Target, actinodefensin-associated protein B from Actinomycetes: MTGGPVSRPAGSPLRLAPHVTYTSLPHGGGVLVNGVTLEVAECGEYHSRIIDRLLVRGMPDPQDIPAARAVCEELIHGGWLTVSLPDL

Starting binder, a nanobody (VHH): QVQLVESGGGLVQAGGSLRLSCTASGRTFNIILMAWFRQAPGKERDRVSAILIINDRTWYHDSVKGRFTISRDNAKNTVYLQMNSLKPEDTAVYYCAATGLDGSRIGERYDYWGQGTQVTVSS

In silico complex, binder last:
Amino acid sequence: MTGGPVSRPAGSPLRLAPHVTYTSLPHGGGVLVNGVTLEVAECGEYHSRIIDRLLVRGMPDPQDIPAARAVCEELIHGGWLTVSLPDL
Amino acid sequence: QVQLVESGGGLVQAGGSLRLSCTASGRTFNIILMAWFRQAPGKERDRVSAILIINDRTWYHDSVKGRFTISRDNAKNTVYLQMNSLKPEDTAVYYCAATGLDGSRIGERYDYWGQGTQVTVSS
């Protein structure tokens, strides 16, 4: 139950939103595609390094890396990332 | 700057086939994704299919899966839409669209659009 005031829960993992794919580009950067809507977002090299880390190692707590938090919030707002639901 | 030109539209009976082509010219080495959209009279433009240039990953709207195939010829900067088992509801203007690297920031859009090609499927 999450009825109280919410700062982002520490340690909640992020993942690509449903039907979203990410592809790294050979010269840096990457592209996100929503396979249902066909919306596309181009990511610069900085954003791509954050996404790569998220996809390979799991997301570190974004609050420990303030610039990474801003990128993650932007991607969540745009519908490209979502918070993983806990296994129950 | 990229220009996209569609071709291959026309009139066809239901159950028939057409192949659309979209040829890109100009600064095409930055194109990363190409897609087909369609707009029927009085309706909003809707997605049809897309192909990612680096690895040929494809996507299809559920209404065309199994009937339409997107493909490309990298040597000719051309993307194709093979449309089989056409239905009257496939009648629309079909647009080619592309997105390329601009290197700046997260953005969602298809930067380049063709003029469209009419597909009419008669009963």
């Amino acid at each position: 139950m999450t009825g109280g005031p919410v700062s982002r829960p520490a340690g909640s993992p992020l993942r690509l939103a449903p039907h979203v794919t990410y592809t790294s580009l050979p010269h840096g950067g990457g592209v996100l595609v929503n396979g249902v809507t066909l919306e596309v977002a181009e990511c610069g090299e900085y954003h791509s390094r954050i996404i790569d880390r998220l996809l390979v190692r799991g997301m570190p707590d974004p609050q420990d890396i303030p610039a990474a938090r801003a990128v993650c919030e932007e991607l969540i707002h745009g519908g490209w990332l979502t918070v993983s639901l806990p296994d129950l | 700057q990229v220009q996209l030109v569609e071709s291959g539209g026309g009139l066809v009976q239901a159950g028939g086939s057409l192949r659309l082509s979209c040829t890109a010219s100009g600064r095409t080495f930055n194109i990363i994704l190409m897609a087909w959209f369609r707009q029927a009279p009085g309706k909003e433009r809707d997605r049809v299919s897309a192909i990612l240039i680096i690895n040929d990953r494809t996507w299809y709207h559920d209404s065309v899966k199994g009937r339409f195939t997107i493909s490309r010829d990298n040597a000719k900067n051309t993307v194709y839409l093979q449309m089989n088992s056409l239905k009257p509801e496939d009648t629309a203007v079909y647009y080619c669209a592309a997105t390329g690297l601009d290197g700046s920031r997260i953005g969602e859009r298809y930067d380049y659009w063709g003029q469209g090609t009419q597909v009419t499927v008669s009963s």

The site spans the target's strands around T21–V33 and L38–C43, adjoining loops that include W80, and helical residues such as H47 and L75. Numbering runs sequentially along each chain, without an antibody scheme. All structures here are predicted, and every binding outcome is computed from them rather than measured. Each variant is compared with the reference, the best design so far, beginning with the starting binder.

## Variant 1

Q: Imagine a binder that differs from the reference only by N55D+R105L. How does its predicted affinity compare?

A: It is lower. N55 in CDR2 only grazes target T23, and R105 in CDR3 only grazes target E42. The variant has no reliable pose, a loss that such faint contacts do not explain.

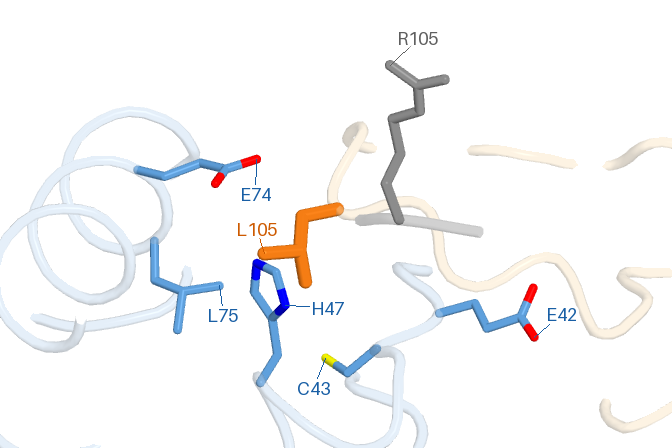
R105L near target E42, H47 and L75, with the old side chain gray, the new one orange and target residues blue. Only one of the repeated predictions is pictured each time, with dashes for its possible hydrogen bonds; the discussion ignores those that don't recur across predictions.

## Variant 2

Q: Is L52F+G107K expected to enhance or reduce affinity?

A: It is expected to reduce it. L52 in CDR2 rests against target T23 and V31, while G107 in CDR3 skims target V40–E42. The variant's placement is uncertain. Phenylalanine may crowd the leucine's niche, but the pair cannot separate the two effects.

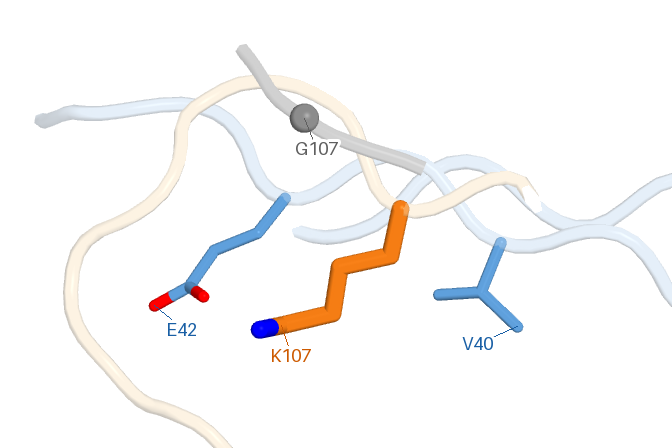
G107K beside target V40 and E42.

## Variant 3

Q: What is the predicted binding consequence of L33R+G100S?

A: Decline. Binder L33 in CDR1 meets target V33, and G100 in CDR3 brushes target E42. No dependable complex emerges. A charged arginine plausibly suits the nonpolar contact poorly, though the serine may also contribute.

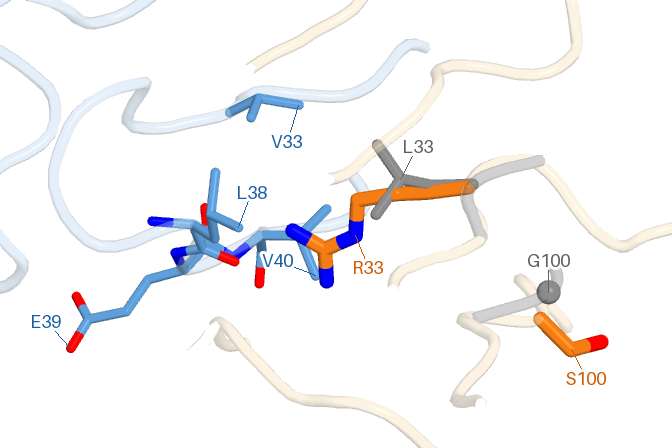
L33R+G100S near target V33, L38 and V40.

## Variant 4

Q: How does predicted affinity change with L52I+R57Y?

A: It falls. In the reference's CDR2, L52 touches target T23 and V31, and R57 lies against target T21. Isoleucine branches closer to the backbone and tyrosine replaces a flexible chain with a ring, so either could upset the fit. The new contacts cannot be read with confidence.

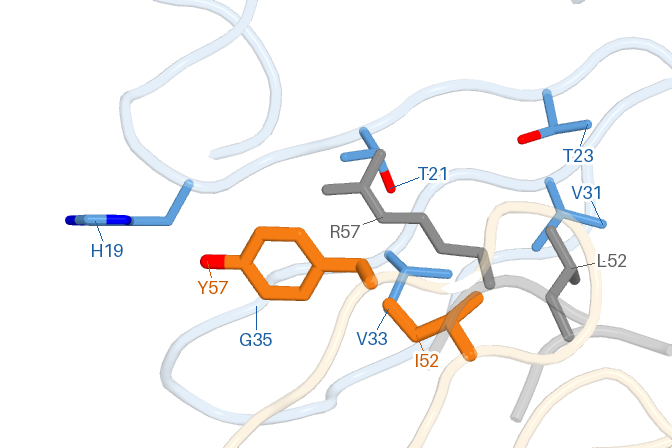
L52I+R57Y near target T21, T23 and V31.

## Variant 5

Q: Suppose the binder carries L33Y+L52Y. How does its predicted affinity compare?

A: It is lower than the reference's, with no trustworthy pose. The two leucines cover target V33, T23 and V31, and tyrosines may be too bulky for this strand surface. All three replacements of L52 accompany a loss, though none stands alone.

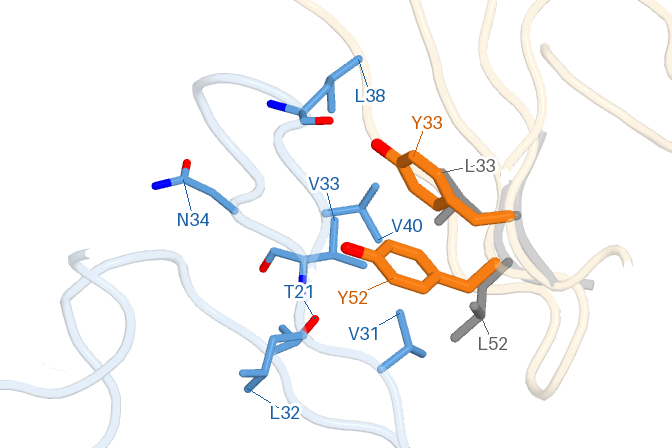
L33Y+L52Y near target T21, V31, V33 and L38.

## Variant 6

Q: Is L33I+I106V expected to be enhancing or reducing?

A: Reducing, and the modelled pose is unreliable. Binder L33 contacts target V33, while I106 in CDR3 nestles among target C43, H47 and L75. Both mutations keep nonpolar character, which suggests that shape or reach matters at one or both positions.

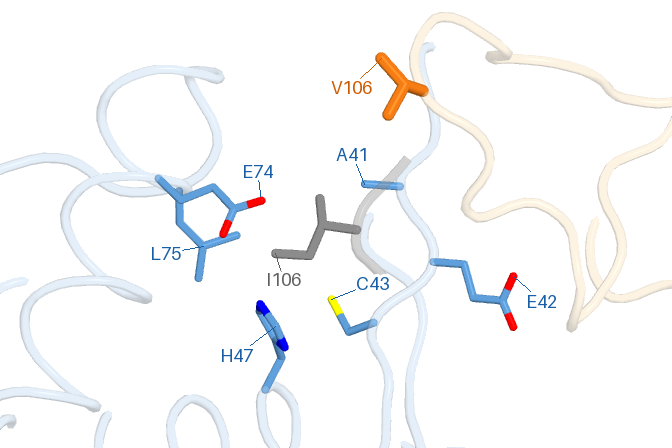
I106V near target C43, H47 and L75.

## Variant 7

Q: Which word describes the predicted binding consequence of I32V+R57W?

A: Decline. I32 in CDR1 sits against target L25 and V31, and R57 against target T21. Valine may leave a gap, or tryptophan may fit awkwardly, but the variant's pose is too uncertain to tell.

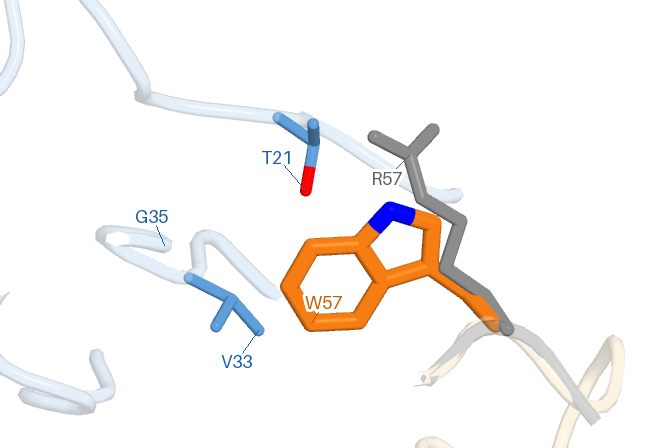
R57W near target T21, V33 and G35.

## Variant 8

Q: What happens to predicted affinity with R109G?

A: It falls, and the binder has no clear placement. R109 in CDR3 makes only slight contact with target V40, so the contacts offer little explanation. Glycine loosens the backbone and removes a positive charge, either of which might matter in this loop.

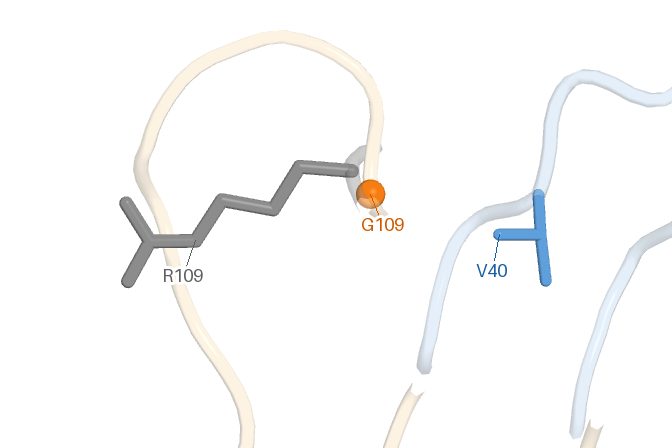
R109G beside target V40.

## Variant 9

Q: Imagine the reference with D102S+R109G. How does its predicted affinity compare?

A: It is far higher. D102 in CDR3 makes a backbone hydrogen bond to target E42, but also puts two negative charges close together. S102 keeps that bond, removes the like charge and adds another hydrogen bond to E42. G109 now bonds backbone to backbone with target V40.

Since R109G alone loses ground, the serine appears to make the difference, probably by relieving repulsion. Whether it needs the glycine is untested. Both mutations enter the reference.

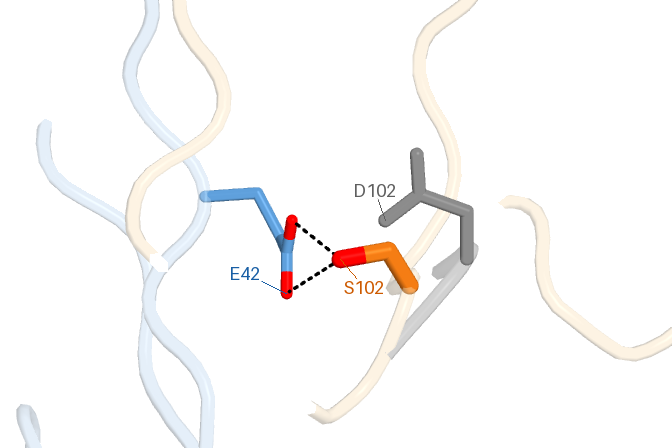
D102S beside target E42.

## Variant 10

Q: Is R105H expected to raise or lower affinity?

A: It is expected to lower it greatly, leaving no credible pose. R105 only skirts target E42, C43, G44 and H47, so direct contacts hardly account for this. Histidine is shorter and mostly neutral, and arginine's reach or charge near the acidic E42 may be what is missed.

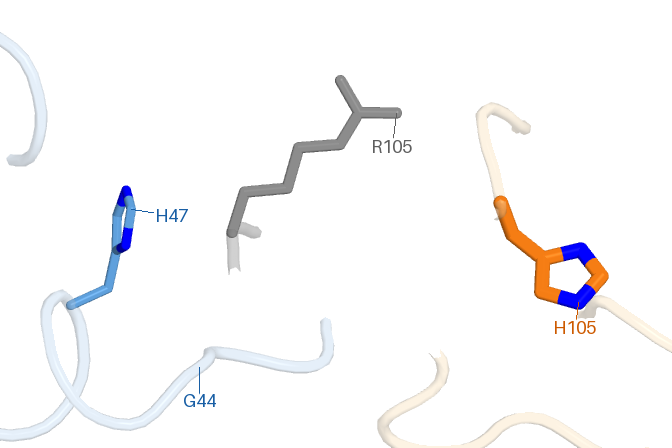
R105H near target G44 and H47.

## Variant 11

Q: How does S102G+R105F affect predicted binding?

A: Decline, and a steep one, with the pose unresolved. Glycine lacks the hydroxyl that serine offers target E42, and phenylalanine replaces the arginine near target H47. Because R105H alone is so costly, the loss cannot be pinned on S102G.

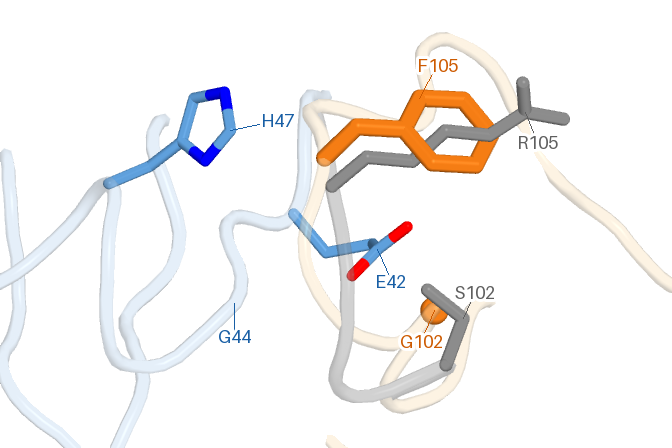
S102G+R105F near target E42, G44 and H47.

## Variant 12

Q: How does G107K change predicted affinity?

A: It rises. G107 already shares a backbone hydrogen bond with target E42. K107 keeps it and lays its side chain against that glutamate, a sensible partner for a positive charge. Binder R105 also gains a backbone bond with target G44 and contact with target H47.

G107K joins the reference. Its loss in variant 2 may reflect L52F or the earlier CDR3, which still held D102 and R109.

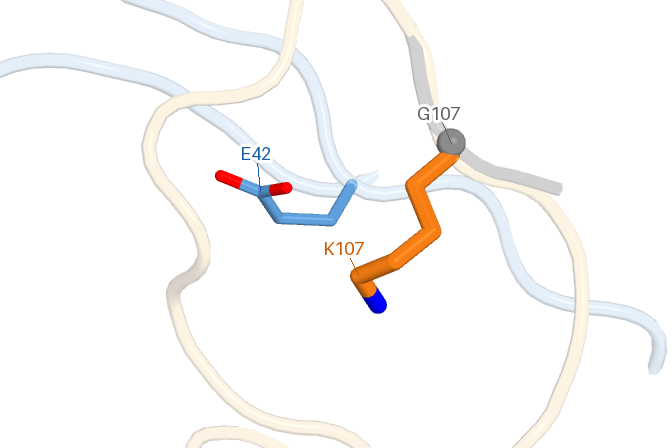
G107K beside target E42.

## Variant 13

Q: Suppose only W59Q is introduced. How does predicted affinity compare with the reference?

A: It is far lower, and the complex cannot be modelled reliably. W59 in CDR2 spreads across target T21, V33, G35 and L38. A smaller, polar glutamine probably cannot cover this largely nonpolar patch as the broad ring does.

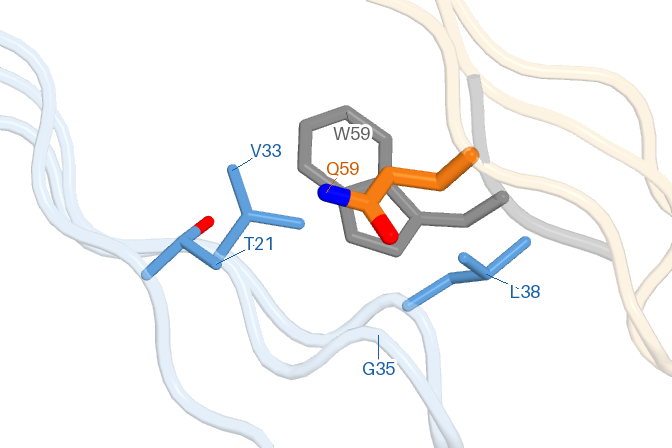
W59Q near target T21, V33, G35 and L38.

## Variant 14

Q: Is L101W+K107L expected to enhance or reduce affinity?

A: It is expected to reduce it sharply. L101 in CDR3 touches target L25 and E42, and K107 lies along that same glutamate. With no secure pose for the variant, crowding by tryptophan and loss of the lysine's charge both remain possible causes.

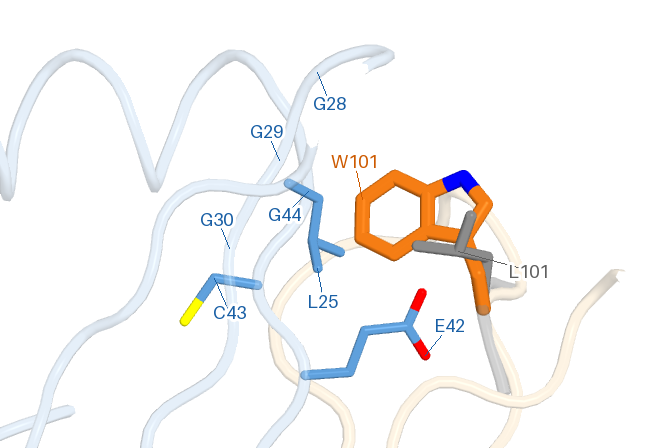
L101W near target L25, G29 and E42.

## Variant 15

Q: What is the predicted binding consequence of E108L?

A: None, or close to it. E108 in CDR3 touches target W80 and hydrogen-bonds to it. L108 gives up the bond but contacts both W80 and target A41, so nonpolar contact seems to offset the loss. The reference keeps E108.

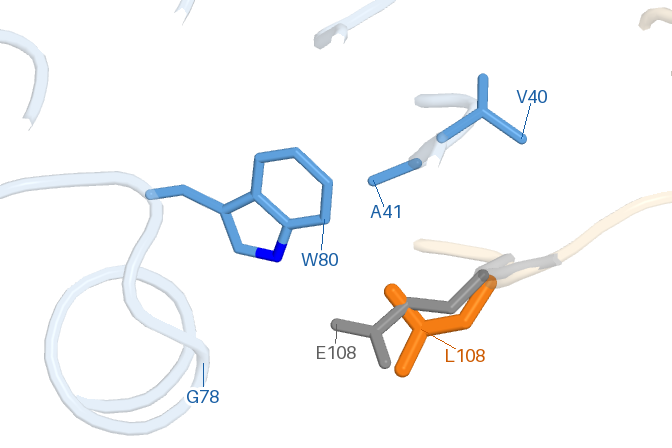
E108L near target A41 and W80.

## Variant 16

Q: What change in predicted affinity follows from S104G+E108V?

A: It rises. In CDR3, G104 retains the serine's backbone bond with target G44, and V108 stays against target W80 without the glutamate's hydrogen bond. Binder K107 now forms a salt bridge with target E42, although R105 loses its bond to target G44 and I106 its contact with target H47.

The loop may settle better with a flexible glycine and one less negative charge, but neither mutation is tested alone. Both are carried forward.

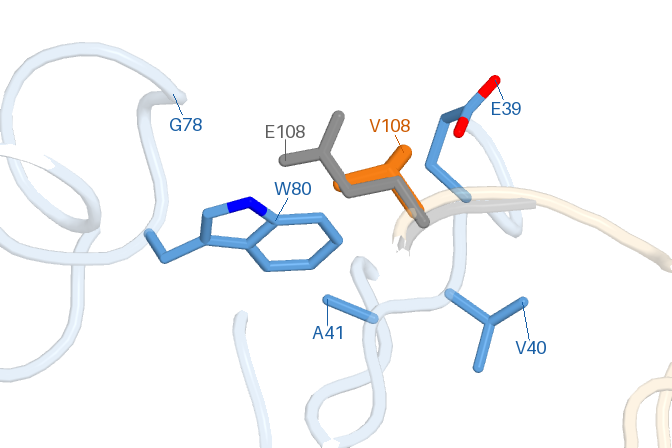
E108V near target V40, A41 and W80.

## Variant 17

Q: Imagine the reference with R105L+K107L. How does its predicted affinity compare?

A: It is far lower. R105 leans on target H47, whereas L105 hardly reaches it. L107 keeps the backbone bond with target E42 but loses the salt bridge and side-chain contact. Binder I106 gains contact with target C43 and H47, while binder L33 slips off target V40 and V108 off target W80. Removing two positive charges near E42 is a likely cause, though their shares are unknown.

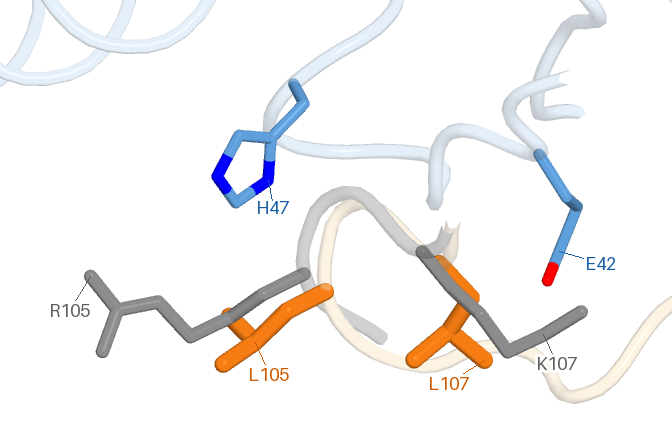
R105L+K107L near target E42 and H47.

## What the target wants

The best design overall is variant 16, which carries D102S+S104G+G107K+E108V+R109G. It has a confidently modelled interface and is predicted to bind far better than the starting binder.

Final binder: QVQLVESGGGLVQAGGSLRLSCTASGRTFNIILMAWFRQAPGKERDRVSAILIINDRTWYHDSVKGRFTISRDNAKNTVYLQMNSLKPEDTAVYYCAATGLSGGRIKVGYDYWGQGTQVTVSS

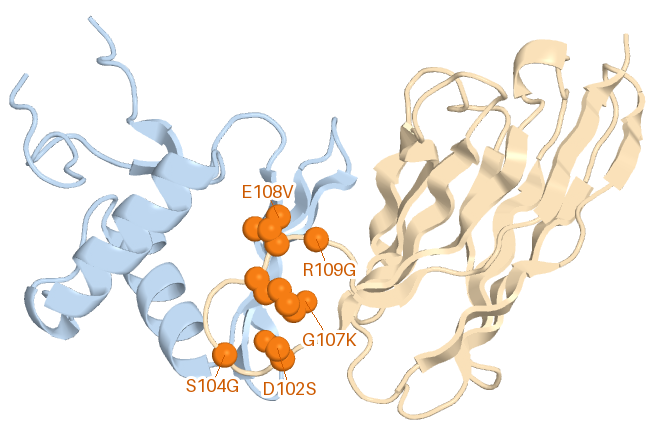
The final complex, with the target pale blue, the binder pale orange and side chains that differ from the start as orange spheres.

The predictions favor a CDR3 that follows the target's V40–G44 stretch, with backbone hydrogen bonds from G104, K107 and G109. Around target E42, they favor a small hydrogen-bonding residue at binder position 102, lysine at 107 and arginine at 105. Position 108, against target W80, is more forgiving and accepts glutamate, leucine or valine.

They also favor keeping the nonpolar cover: binder W59 over target V33 and L38, I32, L33, L52 and L101 on the strands, and I106 against the helix at target L75. Binder R47 and Y110, which hydrogen-bond to the backbone of target V36 and L38 respectively, are untested.

The changes to avoid, on these predictions, are an acidic residue at binder position 102, replacing R105, and swapping W59 for a small polar residue. Aromatic rings at binder positions 33, 52, 57 and 101 also accompany losses, though that evidence comes only from paired mutations.